A surface built from helices rich in methionine and other nonpolar residues, with lysines scattered among them, poses a double problem: a partner must cover greasy, pliable side chains while also accommodating charge. The eukaryotic Protein C10 presented such a site to a nanobody. Every structure and every effect on binding described here was predicted by computation, and none was measured.

The target sequence was: MEPKTLTVDEARSAIREVVAAFNEPANLEKMNKARAEAGDDLAKMMQIVVPVALQIQTEVIKKYGFEPDNKGVMAFTMAIKAHSPNDEEISRLEAELKKKFLPQKKN

The starting nanobody was: EVKLVESGGGLVQPGGSLRLSCAASGSIFRNYYMGWYRQTPGKQRDLVADIDIDGSTNYGDSVKGRFTISRDNTKNTVYLQMNSLKPEDTAVYYCYGALLAWLDYWGQGTQVTVSS

Here is the predicted structure of the unmutated complex.
């Protein structure tokens, strides 16, 4: 099956919407709580953090024609990342999003 | 920390074969989406092949039937078998891995050149 693609304009709009969704205060709190619970345990990150991140992104990924499941989020993300080498805004916003998913270090 | 190291690139004649390897270091490899992308100067990185955590694979149209992606979780390595190589396959090939969609890593790239 062909990978689904986005134009650069669609990718910019999509990543801006994703960032806005994660930066909503209630969503930011949910993500921070999930990450703190998972710590640096990658299996726990899959069980606890991923469902929260999927829920936050559901309306955005559906808007751009992707299924609201983990494979759809991956396909959506890859369609945006295809533009990163040639678009400074997309690259910058990806870096911001990546920080929200980094495993927490133990003190 | 995850680091990805590609190997196996080089110069090959049209019709030839190469096998690329990407060795992953760091934590749990089997939970990673893994892929190969390629880039020519002035163009975007294009999907060549990927393999999801459940083993399902996907290929770019221009390589279907010629390239095969596989993974060996015991060696933390993903492979790209490249057969029937054409001059248009000339590119830098990058290994890519992601645990979560936005938590991802790129290798440094390995050059593949297909030329007479």
């Amino acid at each position: 099956m062909e990978p689904k693609t986005l134009t650069v304009d669609e990718a910019r709009s999509a990543i801006r919407e994703v960032v806005a969704a994660f930066n909503e205060p209630a969503n930011l709190e949910k993500m921070n709580k999930a990450r703190a619970e998972a710590g640096d345990d990658l299996a726990k990150m899959m069980q606890i953090v991923v469902p929260v991140a999927l829920q936050i992104q559901t309306e955005v990924i559906k808007k751009y024609g992707f299924e609201p499941d983990n494979k759809g989020v991956m396909a959506f993300t890859m369609a945006i990342k295809a533009h990163s080498p040639n678009d400074e805004e997309i690259s910058r916003l990806e870096a911001e999003l990546k920080k929200k998913f980094l495993p927490q270090k133990k003190n | 920390e995850v680091k990805l190291v590609e190997s196996g690139g080089g110069l090959v004649q049209p019709g030839g074969s190469l096998r690329l390897s990407c060795a992953a270091s760091g934590s749990i490899f089997r939970n990673y989406y893994m892929g190969w992308y390629r880039q020519t100067p002035g163009k975007q990185r294009d999907l060549v092949a990927d393999i999801d955590i459940d083993g399902s694979t996907n290929y770019g149209d221009s390589v279907k039937g010629r390239f095969t992606i596989s993974r060996d979780n015991t060696k933390n390595t993903v492979y790209l078998q490249m057969n029937s190589l054409k001059p248009e396959d000339t590119a830098v090939y990058y290994c890519y891995g992601a645990l979560l969609a936005w938590l991802d890593y790129w290798g440094q790239g390995t050059q593949v050149t297909v030329s007479s």

Residues are numbered sequentially along each chain, without an antibody numbering scheme. In the starting model, the binder's Trp102 in CDR3 lay among the target's Ile15, Phe76, Thr77, Ile80, Glu94, Leu97 and Phe101 and hydrogen-bonded to its Gln57. The binder's Asp54 and Asp104 formed salt bridges with the target's Lys71 and Lys81, respectively. Each candidate was made from the best design so far, called the reference, and compared with it.

Relative to the starting reference, Leu99→Ile in CDR3 made the predicted interaction neither stronger nor weaker. Both isomers rested against the target's Met46, whose flexible side chain could presumably accommodate either branching pattern. The swap was not kept.

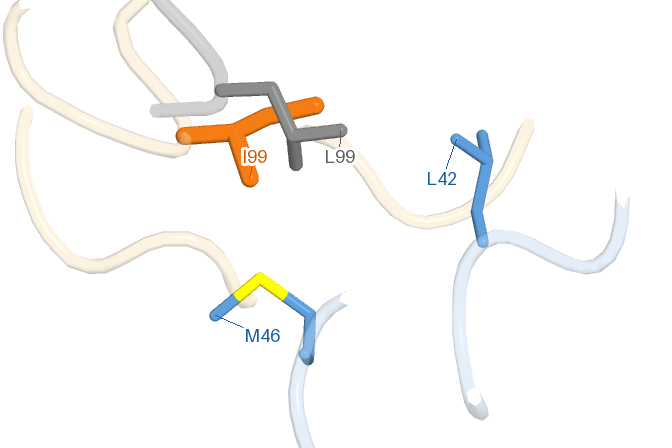
Leu99→Ile beside the target's Leu42 and Met46, with the old side chain gray, the new one orange and target residues blue. Each close-up shows one of several predicted models, with close polar atoms joined by dashes; the description keeps to bonds found in a majority of the models.

With Ala101→Tyr and Trp102→Tyr together in CDR3, predicted binding stayed put. Tyr102 retained the hydrogen bond to the target's Gln57 but lost its Ile15, Phe76, Ile80 and Glu94. Where the binder's alanine had touched the target's Thr77, Tyr101 spread across Val50, Ala53, Val73, Met74 and Phe101 and hydrogen-bonded to Asn70. One ring's gains may have offset the other's losses, and the reference stood.

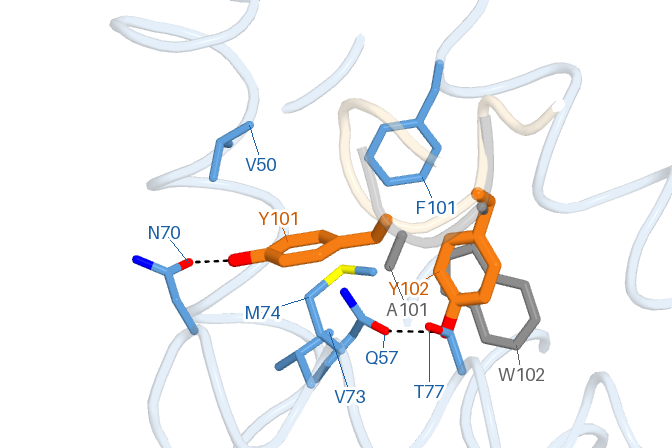
Ala101→Tyr and Trp102→Tyr among the target's Val50, Gln57, Asn70, Val73, Met74, Thr77 and Phe101.

The affinity predicted for Asp52→Asn in CDR2 showed no real departure from the reference. The aspartate had only grazed the target's Lys71, while the neutral amide settled against it. The charge apparently mattered little in this pose, and the swap was dropped.

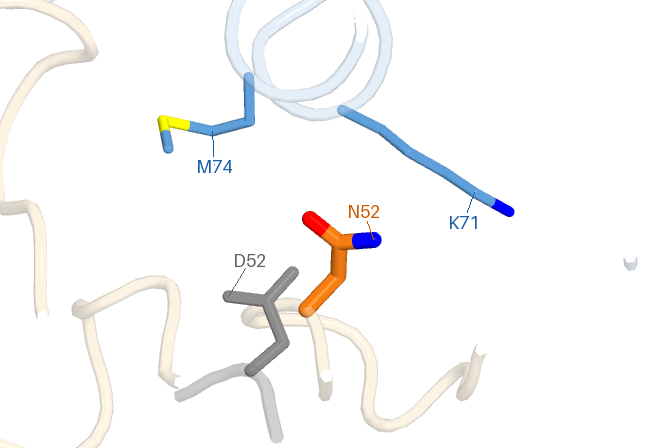
Asp52→Asn near the target's Lys71 and Met74.

When Ala101→Pro and Trp102→Tyr were introduced, the predicted verdict was impairment. No reliable pose emerged from which to read contacts. Since Tyr102 had been tolerated beside Tyr101, proline may have constrained the loop unfavorably or simply failed to make up for the smaller ring.

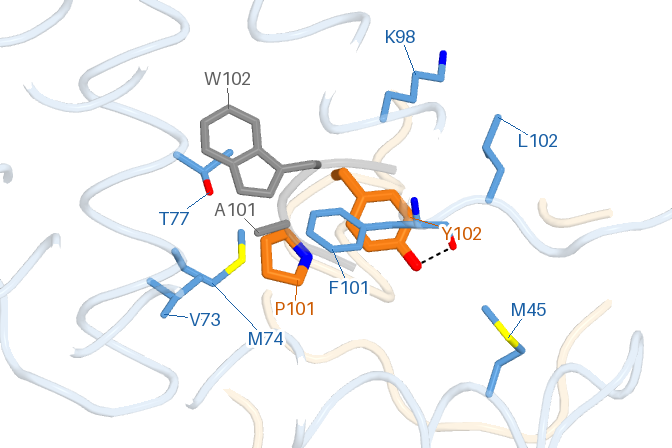
Ala101→Pro and Trp102→Tyr with the target's Met45, Val73, Met74, Thr77, Lys98, Phe101 and Leu102.

Under Ser56→Tyr in CDR2, predicted affinity held steady. The serine had brushed the target's Lys71, and the tyrosine reached its terminal Met1. Elsewhere the binder's Tyr33 gained the target's Met78, while CDR3 lost some contact with the target's Thr77 and Phe101. This exchange left the reference in place.

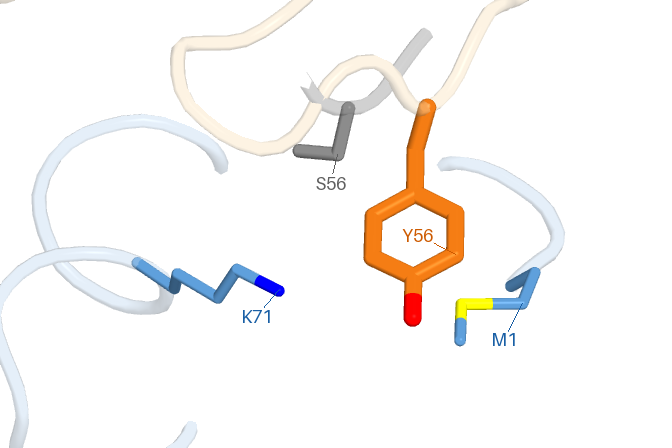
Ser56→Tyr with the target's Met1 and Lys71.

Relative to the reference, Tyr33→Phe in CDR1 and Leu99→Gln in CDR3 left the modelled interaction about as strong. Phe33 kept the target's Met74 and added Met78, while Gln99 lay against its Leu42 in place of Met46. Neither the hydroxyl at 33 nor a strictly nonpolar residue at 99 seemed essential at this stage. Neither swap was retained.

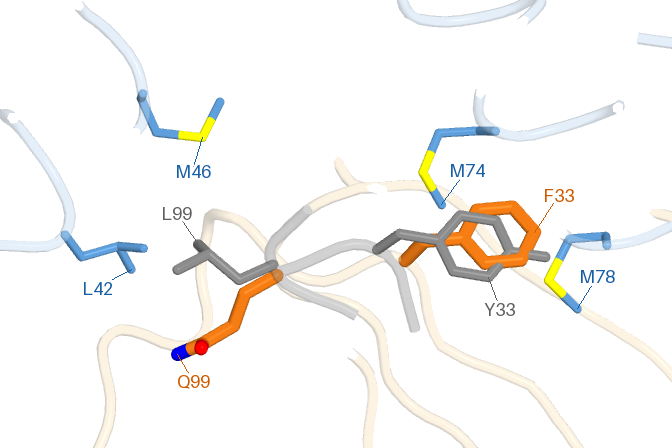
Tyr33→Phe and Leu99→Gln with the target's Leu42, Met46, Met74 and Met78.

With Asn58→Thr in CDR2 and Trp102→Ile in CDR3, predicted binding went down, and the complex could not be modelled with confidence. Asn58 had only skimmed the target's Met1 and Pro3, so the tryptophan was the likelier loss. Isoleucine offers neither a broad ring nor a hydrogen-bonding group for the target's Gln57.

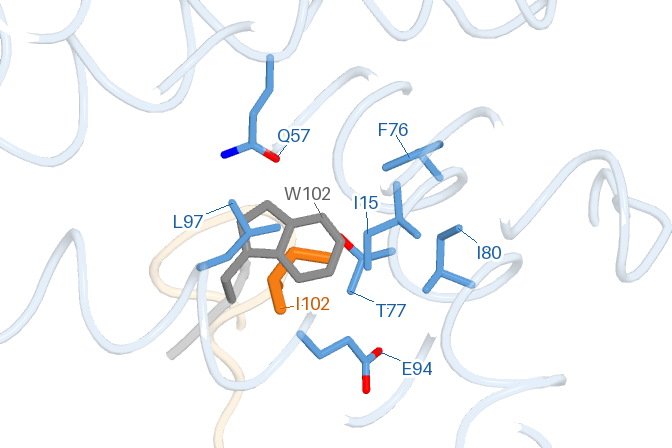
Trp102→Ile among the target's Ile15, Gln57, Phe76, Thr77, Ile80, Glu94 and Leu97.

For Tyr32→Leu in CDR1, computed affinity was essentially that of the reference. The tyrosine had made only glancing contact with the target's Leu42, and the leucine found no consistent partner. Little seemed at stake here, and tyrosine stayed.

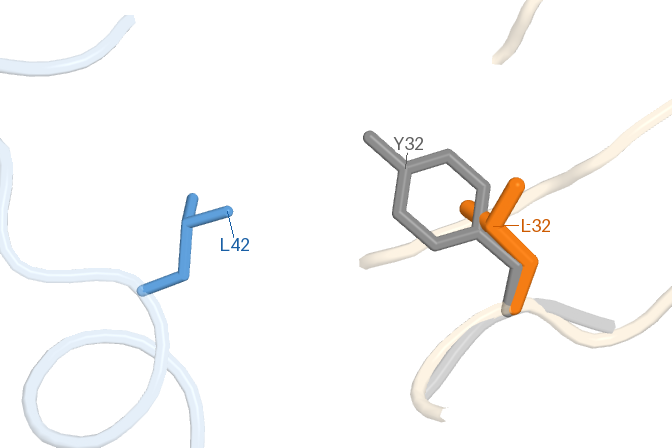
Tyr32→Leu near the target's Leu42.

On introducing Tyr33→Gly and Trp102→Met, the prediction was for impaired binding, without a dependable pose. Glycine removed the ring that had covered the target's Met74, and methionine could not reproduce the flat shape of an indole. The effects could not be separated, but the result again suggested that greasiness alone was insufficient at binder position 102.

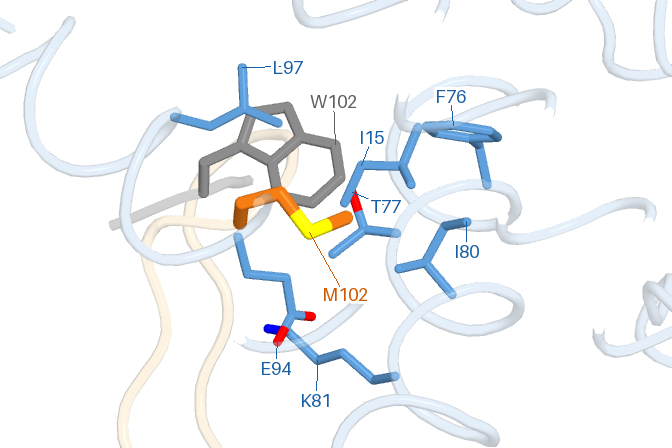
Trp102→Met among the target's Ile15, Phe76, Thr77, Ile80, Lys81, Glu94 and Leu97.

Under Leu100→Ala in CDR3, predicted affinity went up. The leucine had touched the target's Val50 and Phe101, and the alanine in this model held only Phe101. New contacts appeared elsewhere, however: the binder's Ala101 met the target's Val73, its framework Gln39 met Pro85, and its Lys43 made a backbone hydrogen bond with Asn86. Trimming the side chain may have let the whole nanobody seat better. This candidate became the reference.

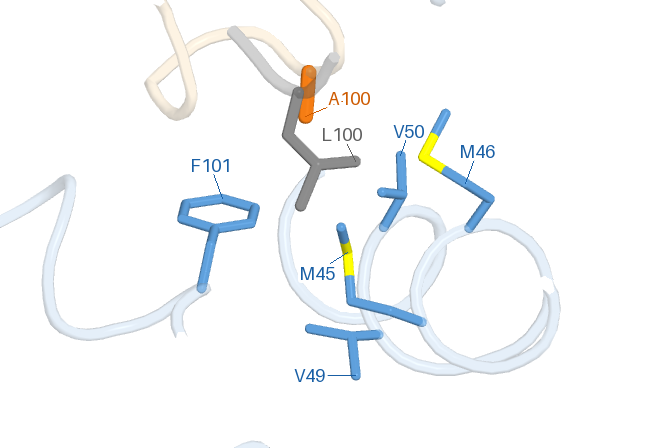
Leu100→Ala beside the target's Met45, Met46, Val49, Val50 and Phe101.

Relative to that reference, Phe29→Leu in CDR1 and Asp50→Tyr in CDR2 made the predicted interaction far stronger. Position 29 had no stable target contact before or after. Asp50 had none either, but Tyr50 lay against the target's Met78, a favorable pairing of aromatic ring and thioether.

The binder's framework Tyr37 traded its packing against that methionine for a hydrogen bond to its backbone. The binder's Arg45 bonded to the backbone of the target's Lys81 and touched Ala82, while its Ile28 lost the target's Leu42. Tyr50 was the more plausible cause of the gain, and both swaps were carried forward.

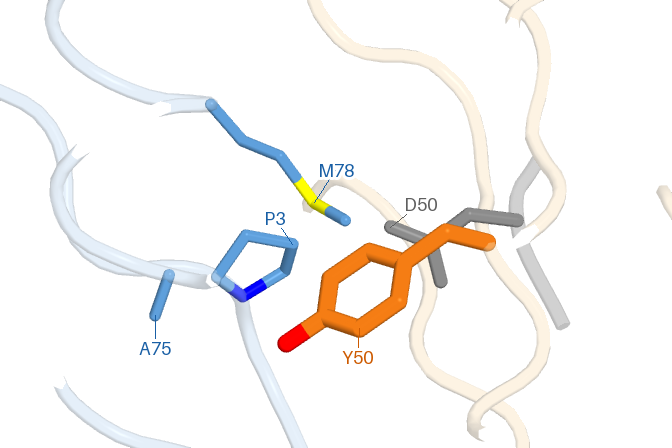
Asp50→Tyr with the target's Pro3, Ala75 and Met78.

With Ile28→Phe and Leu29→Phe in CDR1, predicted binding rose. Ile28 had been out of steady contact, whereas Phe28 reached the target's Leu42 and Met46, probably helped by its longer, broader side chain. The binder's Leu103 also gained the target's Met45. Position 29, back to its original residue, still had no regular partner, which supported Tyr50 as the source of the preceding gain. This candidate became the reference.

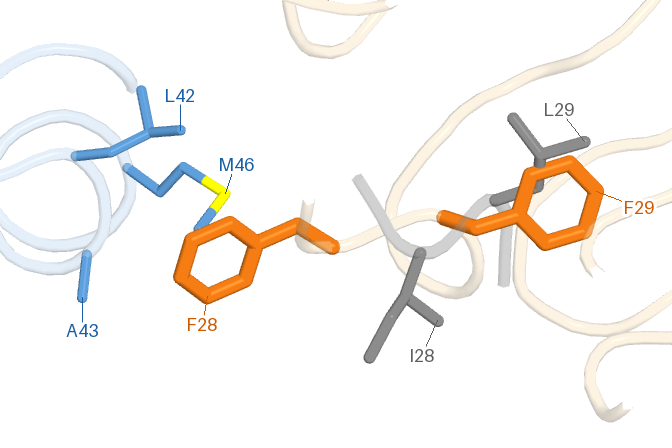
Ile28→Phe and Leu29→Phe near the target's Leu42, Ala43 and Met46, with the old binder laid onto the new pose.

The affinity computed for Asp52→Ser and Tyr59→Arg in CDR2 did not depart appreciably from the reference. Asp52 by now formed a salt bridge with the target's Lys71, which serine gave up, but the binder's Ser56 hydrogen-bonded to that lysine instead. Arg59 made a backbone-to-backbone hydrogen bond with the target's Met1, which tyrosine had only brushed. These polar contacts seemed interchangeable, and neither swap was kept.

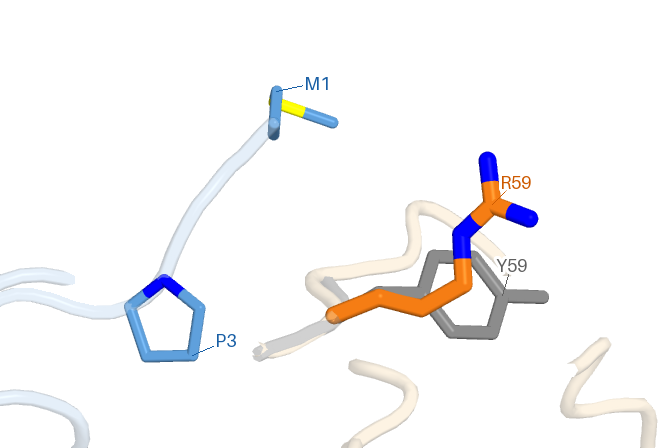
Tyr59→Arg beside the target's Met1 and Pro3.

When Asp104→Met was introduced in CDR3, the predicted verdict was severe impairment, and no trustworthy pose remained. The aspartate had formed a salt bridge with the target's Lys81 and a backbone hydrogen bond with its Lys98. Methionine could not pair with a positive charge, and this isolated swap suggested that the carboxylate was an anchor.

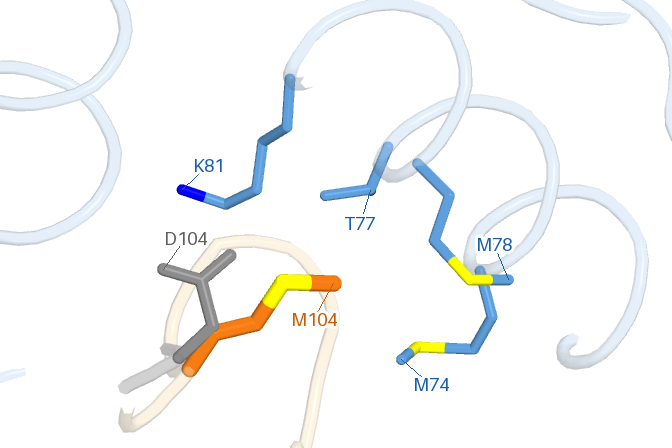
Asp104→Met with the target's Met74, Thr77, Met78 and Lys81.

Under Tyr50→Val, predicted affinity went down. Valine still touched the target's Met78, but presumably covered it less well than the ring had. Contact with the target's Lys81 also passed from the binder's Tyr37 to its Tyr96. Tyr50 was retained.

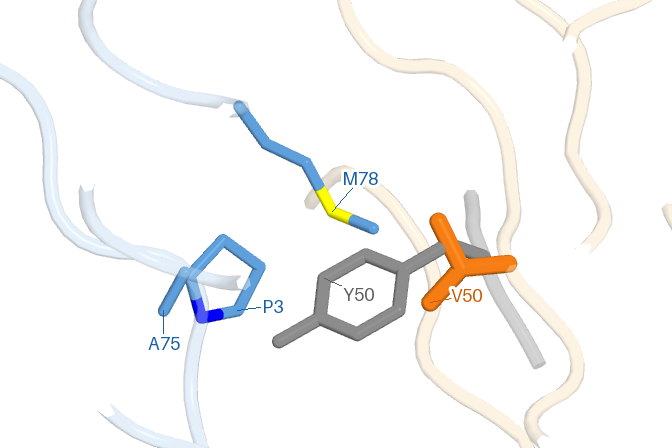
Tyr50→Val with the target's Pro3, Ala75 and Met78.

Relative to the reference, Phe28→Ile and Asp104→Gly made the modelled interaction far weaker. Ile28 held the target's Leu42 but not Met46. Gly104 preserved the backbone hydrogen bond with the target's Lys98 but lost the salt bridge to Lys81, and the binder's Gln39, Arg45 and Ala100 each lost a contact. Both swaps may have contributed, although the large decline with either glycine or methionine at 104 pointed to the missing charge.

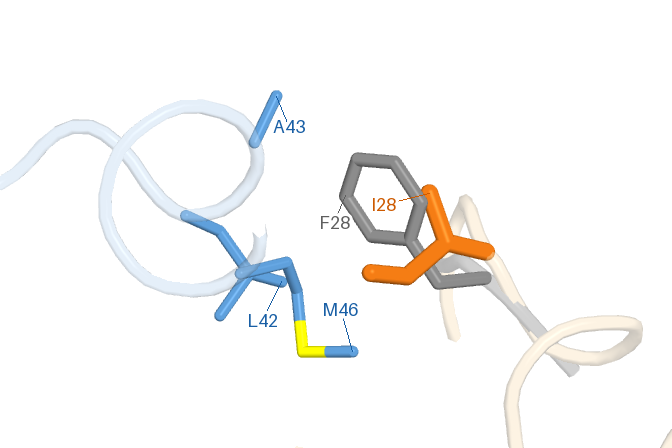
Phe28→Ile beside the target's Leu42, Ala43 and Met46.

With Tyr33→Met in CDR1 and Tyr105→Phe in CDR3, predicted binding fell. Met33 still touched the target's Met74 and Met78 but lacked the hydrogen bond that Tyr33 now made with its Asn70. Phe105 lost a faint contact with the target's Lys98, and the binder's Leu99 let go of the target's Met46. Since Phe33 had been tolerated in an earlier setting, the missing ring may have mattered as much as the hydroxyl, though neither swap was tested alone.

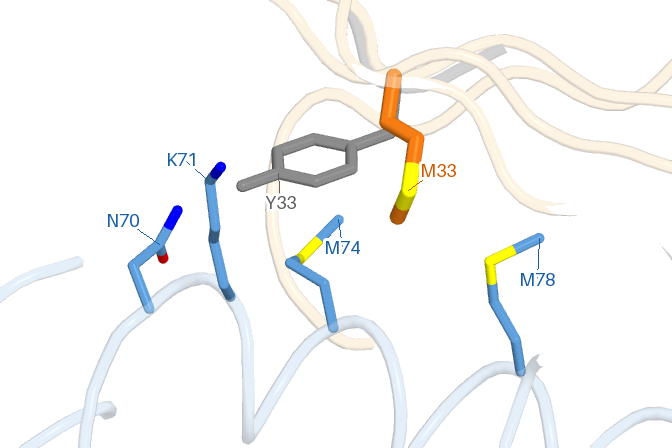
Tyr33→Met with the target's Asn70, Lys71, Met74 and Met78.

The best design overall therefore differed from the start by Ile28→Phe, Asp50→Tyr and Leu100→Ala. It had a confidently modelled interface and was predicted to bind far better than the starting nanobody.

Its sequence was: EVKLVESGGGLVQPGGSLRLSCAASGSFFRNYYMGWYRQTPGKQRDLVAYIDIDGSTNYGDSVKGRFTISRDNTKNTVYLQMNSLKPEDTAVYYCYGALAAWLDYWGQGTQVTVSS

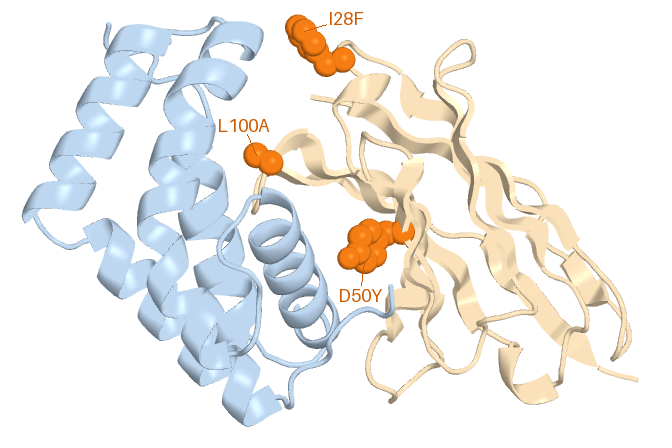
The whole final complex, with the target pale blue, the binder pale orange and the side chains that differ from the start as orange spheres.

For this target, the predictions favored an interface carried by binder Trp102, bedded among nonpolar residues and bonded to the target's Gln57, and by binder Asp104, paired with the target's Lys81. They favored aromatic rings against the target's methionines: Phe28 at Met46 and Leu42, Tyr33 at Met74 and Met78, and Tyr50 at Met78. Alanine was preferred to leucine at binder position 100, apparently helping the framework meet the target from Lys81 to Asn86. The swaps tried at binder positions 32, 52, 56, 59 and 99 made little difference. The predictions argued against removing the charge at 104 or replacing the ring at 50 with valine and, less certainly because those swaps came in pairs, against nonaromatic residues at 33 or 102 and proline at 101.